How does a binder grip a site made largely of greasy side chains, spread across a helix and a neighbouring strand? Nonpolar surfaces call for a close fit in shape, while the strand's backbone and nearby lysines need polar partners if they lose their water. Here the site belongs to an archaeal Sm domain-containing protein, and the binder is a 120-residue nanobody.

Target sequence: MRPLTLLMKSVGSNVRLKLKDNSIYVGRLIECDEHMNVILQNAQEIIDEEKRIGYGKIFIRGNNILYIIISPGK

Starting nanobody: QVQLVETGGGLVQAGGSLRLSCAASGNSFRIYIMGWFRQAPGKQRELVAAIVPVGGADYADSVKGRFTISRDNTKGSVYLQMNSLKPEDTAVYYCAAMNIAGDKIKVNYWGRGTQVTVSS

All structures and binding changes here are computed predictions, not measurements. Each round mutates the parent, the best design so far. Numbering is sequential along each chain and follows no antibody scheme.

## Round 1

What is the net effect on binding of I31Y+V52Y+K104I?

A predicted loss, so the parent stays. In the parent, Ile31 rests on target Ile69, Val52 meets target Leu6 and Lys9, and Lys104 grazes target Pro3. The variant cannot be placed reliably, so crowding by the tyrosines is only a possible explanation.

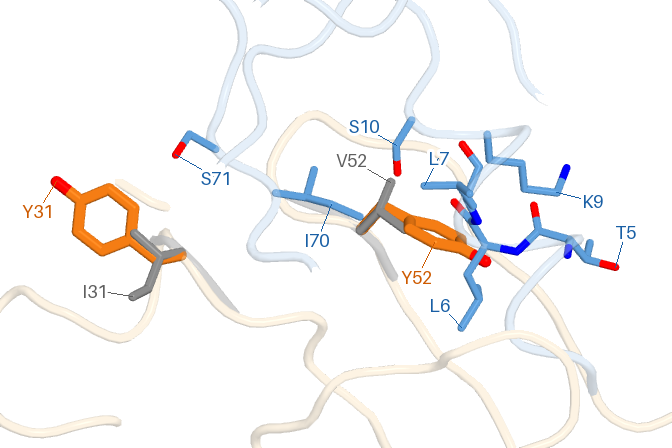
I31Y and V52Y laid onto the parent's pose, with old side chains gray, new ones orange and target residues, including Leu6, Lys9 and Ile70, blue. Only one of the repeated predictions is pictured each time, with dashes for its possible hydrogen bonds; the text follows the consensus of the predictions, so the two can differ.

## Round 2

How would binding shift with I31T+I105L?

It is predicted to strengthen, and both mutations are kept. In CDR1, Thr31 trades isoleucine's packing against target Ile69 for light contact with Ile69, Ile70 and Ser71. In CDR3, Leu105 covers target Pro3 and Leu6 as before. The contacts do not explain the gain.

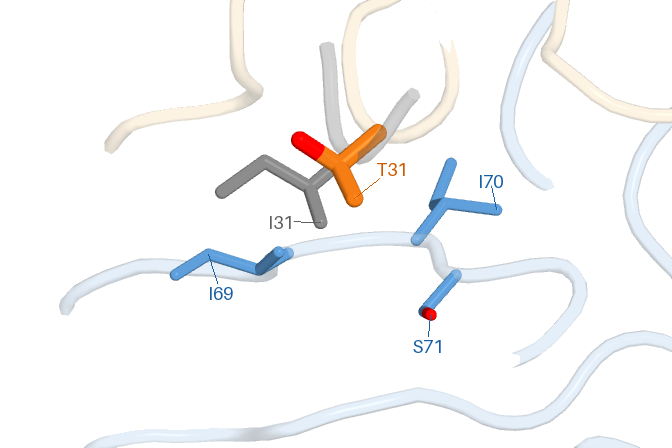
I31T beside target Ile69, Ile70 and Ser71.

## Round 3

What is the binding outcome of G56D+A57G+I100V?

Impaired binding is predicted, and the parent stands. Its Gly56 and Ala57 only skim target Lys9, but its Ile100 nestles against target Pro3, Leu7 and Ile68, sharing a backbone hydrogen bond with the last. Valine may underfill that space, though the variant has no dependable pose to check.

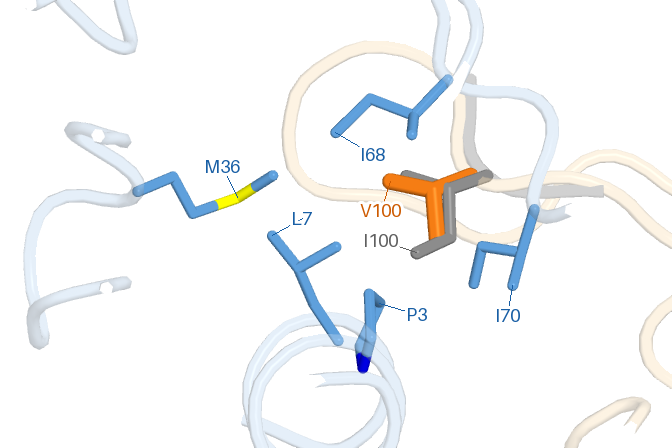
I100V among target Pro3, Leu7 and Ile68.

## Round 4

Is R30S+V54A+A101Y likely to hurt the interaction?

No, it is predicted to help greatly, and all three carry forward. Tyr101 in CDR3 lies against target Leu66 and Tyr67, which alanine hardly reached. Ser30 sits more closely on target Pro72 than arginine did, Ala54 stays peripheral, and binder Ala50 loses its packing with target Met1. The ring plausibly covers more of the strand's nonpolar surface, but its share is not isolated.

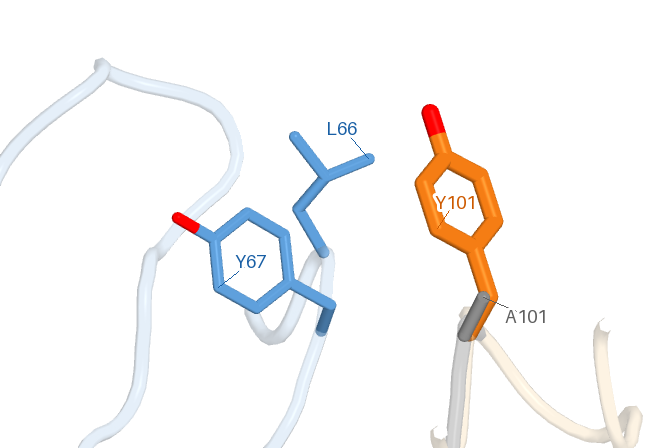
A101Y beside target Leu66 and Tyr67.

## Round 5

With N99Q, how would the binder fare against its parent?

Better, by prediction, so Gln99 is kept. This CDR3 position goes from brushing target Ile68 and Ile69 to brushing only Ile69. Glutamine carries its amide one carbon farther out, but the contacts leave the benefit unexplained.

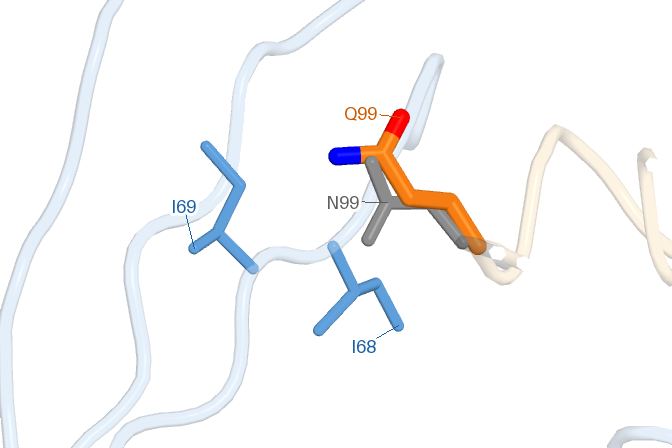
N99Q near target Ile68 and Ile69.

## Round 6

What net effect does A57S have on binding?

Essentially none is predicted, and the parent stays. Alanine and serine both just reach target Lys9 from CDR2, suggesting that the added hydroxyl finds little to do.

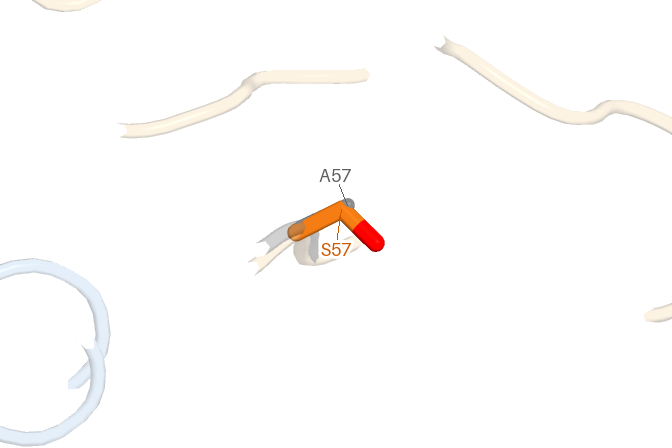
A57S, with no target residue close enough to be drawn.

## Round 7

How would binding change if the binder took on P53F+D58E+L105Q?

It is expected to weaken sharply, so the set is dropped. In the parent, Pro53 meets target Ile70 and Pro72, Asp58 meets target Met1 and Thr5, and Leu105 covers target Pro3 and Leu6. A polar glutamine may suit that last greasy patch poorly, but no trustworthy pose emerges and any of the three could be responsible.

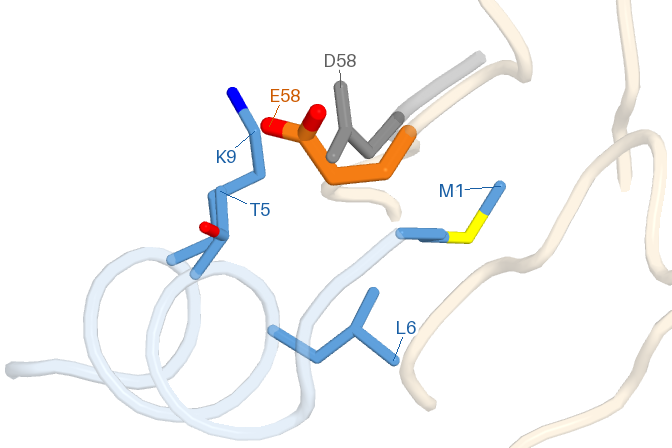
D58E near target Met1, Thr5, Leu6 and Lys9.

## Round 8

How does binding turn out with P53I+Y59L+L105S?

It is severely impaired in the model, and the parent stays. The binder docks differently: Ile53 grazes target Arg61 and Ser105 grazes target Tyr55, both away from their former partners, while position 59 loses its faint contact with target Met1. As in round 7, Pro53 is replaced and position 105 turns polar, suggesting that at least one of these positions helps hold the pose.

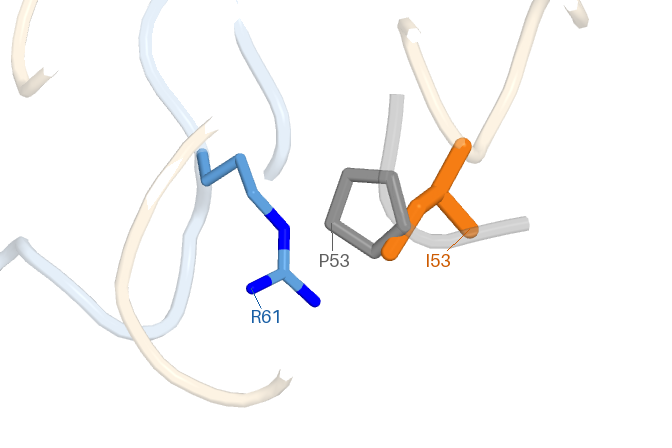
P53I near target Arg61, with the old binder laid onto the new pose.

## Round 9

Would S30R+Y101L harm the interaction?

Yes, the predicted harm is large, and neither is kept. Arg30 still meets target Pro72, but Leu101 holds only target Leu66 and gives up Tyr67. Lost contact between aromatic side chains is a reasonable explanation, although arginine may contribute.

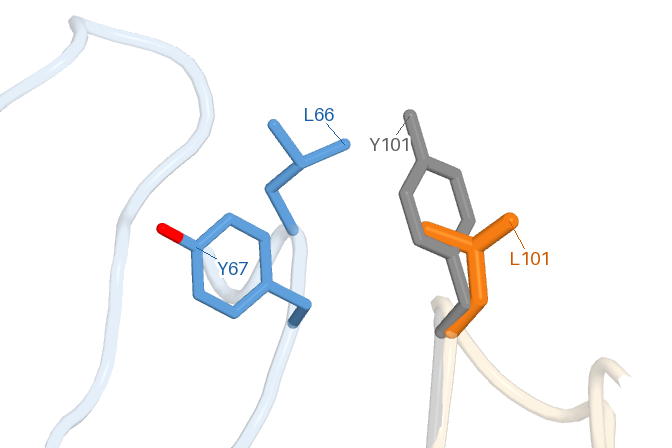
Y101L beside target Leu66 and Tyr67.

## Round 10

How would a binder carrying S30G+I33A+A54L+I100F compare with the parent?

Far worse, by prediction, so it is set aside. Phe100 adds target Leu6 and Ile70 to isoleucine's contacts, and Leu54 reaches target Gly12 and Ser13. However, Ala33 lets go of that same Leu6 and Ile70, and Gly30 loosens from target Pro72. Among other shifts, binder Thr31, Asp58 and Leu105 lose packing with target Ile69, Thr5 and Leu6, respectively. The added bulk apparently cannot make up for the fit lost elsewhere.

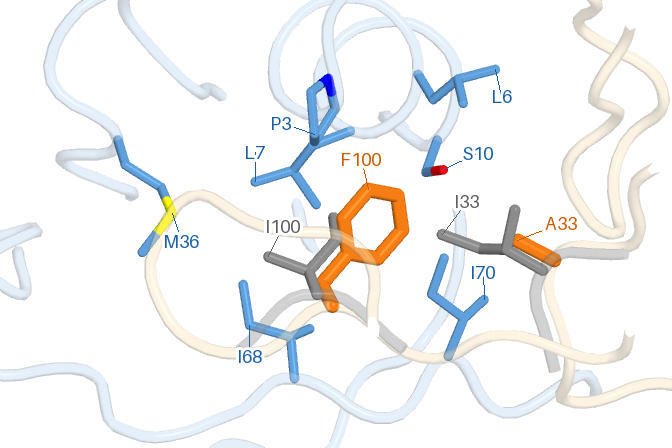
I100F and I33A with target residues including Leu6, Leu7, Ile68 and Ile70.

## Round 11

What does S30R+T31I do to binding overall?

It brings a predicted loss, so Ser30 and Thr31 remain. The restored starting residues keep the same target partners, Pro72 and Ile69. Smaller side chains may sit more comfortably here, but the contacts show no cause.

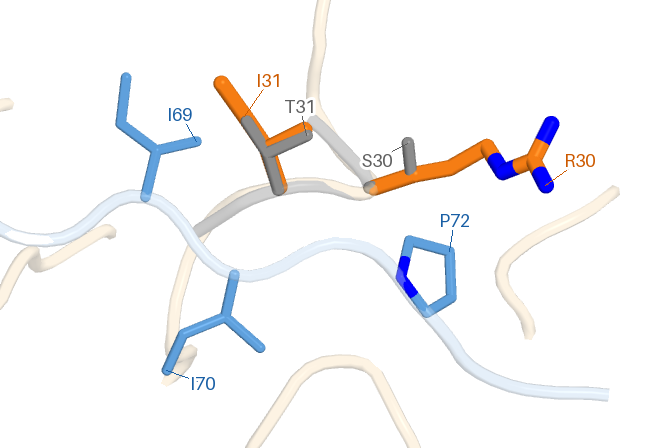
T31I and S30R beside target Ile69, Ile70 and Pro72.

## Round 12

How would binding respond to D103N?

It is not expected to shift, and the parent stays. Asp103 in CDR3 skims target Pro3, and asparagine skims both Pro3 and Met36. With contact this light, removing the charge seems to matter little.

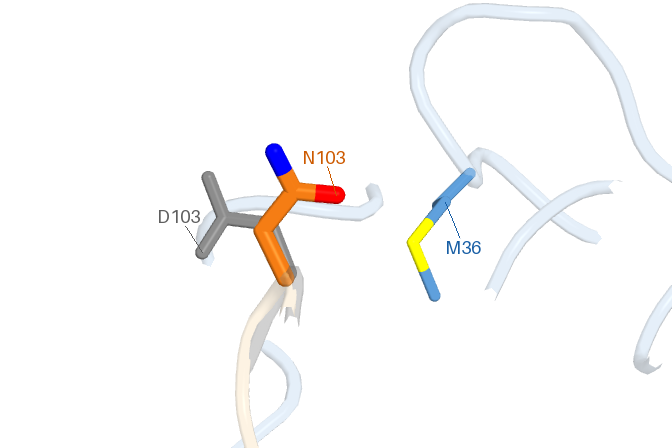
D103N near target Met36.

## Round 13

What outcome does G102N have for binding?

Improved binding is predicted, and Asn102 is kept. It preserves glycine's backbone hydrogen bond with target Leu66 and adds a hydrogen bond to target Lys20, while binder Gln99 settles against target Tyr67. An amide oxygen is a natural acceptor for lysine, so the new bond plausibly contributes.

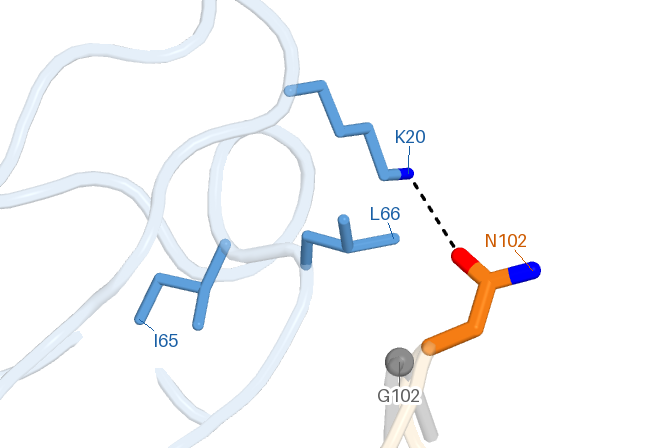
G102N with target Lys20, Ile65 and Leu66.

## Round 14

Is S30A+T31K likely to hurt binding?

Yes, according to the prediction, and both are dropped. Ala30 still rests on target Pro72, but Lys31 contacts only target Ile69, whereas threonine in this parent also reaches Ile70. A long, charged side chain may match this nonpolar stretch less well.

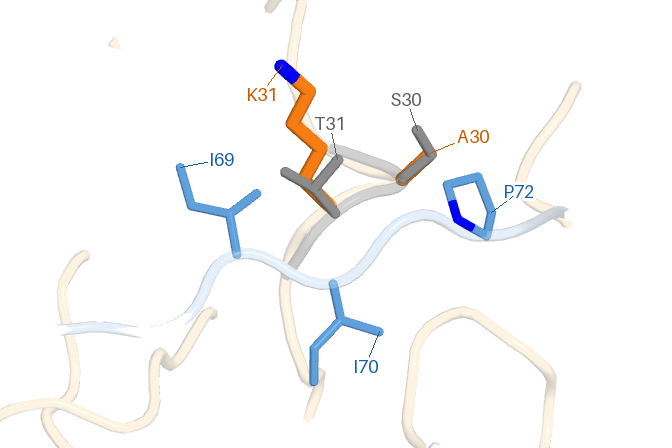
T31K and S30A beside target Ile69, Ile70 and Pro72.

## Round 15

Were the binder to carry A50V+I100W, how would it fare?

Far worse in the model, so the parent stands. Its Ala50 sits against target Leu6, and its Ile100 against target Pro3, Leu7 and Ile68. Both mutations add bulk where the surfaces already meet, which suggests overpacking, though no reliable pose confirms it.

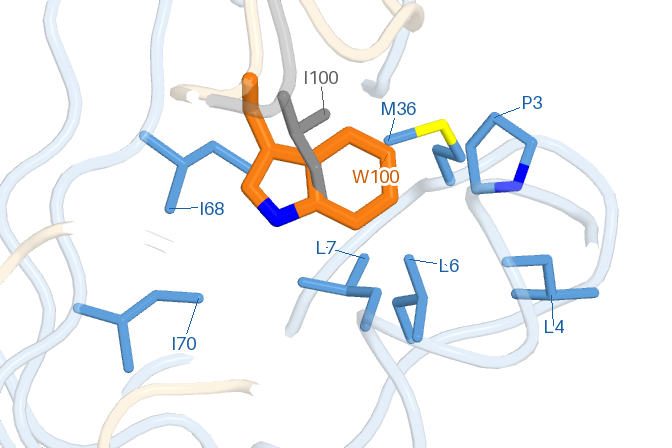
I100W among target Pro3, Leu7, Met36 and Ile68.

## Round 16

What is the net effect of A57S+Y59L+M98L+D103N?

A predicted gain in binding, and all four are kept. Asn103 lies against target Met36, as aspartate does in this parent, and adds a hydrogen bond to the backbone of target Gly62. Ser57 loses alanine's backbone hydrogen bond to target Lys9, Leu59 only brushes target Met1, and position 98 still makes no stable contact. A57S and D103N were each neutral earlier, so the gain may reflect the leucines, the combination or the now adjacent Asn102.

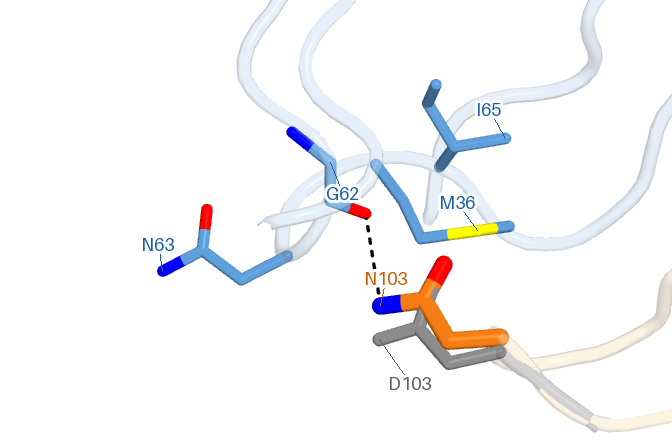
D103N with target Met36, Gly62, Asn63 and Ile65.

## The resulting design

Which design comes out best?

The round 16 variant, which is predicted to bind far better than the start and has a confidently modelled interface. It carries R30S+I31T+V54A+A57S+Y59L+M98L+N99Q+A101Y+G102N+D103N+I105L.

Final sequence: QVQLVETGGGLVQAGGSLRLSCAASGNSFSTYIMGWFRQAPGKQRELVAAIVPAGGSDLADSVKGRFTISRDNTKGSVYLQMNSLKPEDTAVYYCAALQIYNNKLKVNYWGRGTQVTVSS

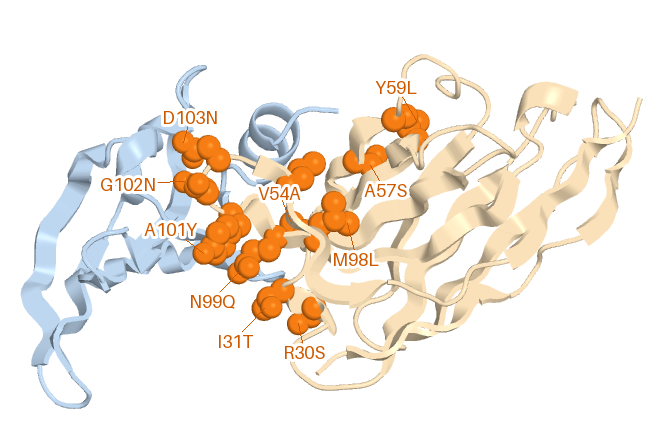
The final complex, with the target pale blue, the binder pale orange and side chains that differ from the start as orange spheres.

What does this target want from a binder?

The predictions favor a CDR3 whose backbone pairs with target Ile68 and Leu66 through positions 100 and 102. Around that pairing, they favor medium aliphatic side chains, Ile100 and Leu105, against the target helix, and an aromatic Tyr101 over target Leu66 and Tyr67. Amides suit the neighbouring positions: Gln99 by target Tyr67, Asn102 by target Lys20 and, less certainly, Asn103 by target Gly62.

Elsewhere, they favor small Ser30 and Thr31 against target Pro72 and Ile69, with the binder's nonpolar Ile33, Ala50, Val52 and Pro53 retained around target Leu6 and Ile70. They disfavor resizing binder position 100, making 105 polar, replacing Pro53 or enlarging 31, although each of these was tried only alongside other mutations.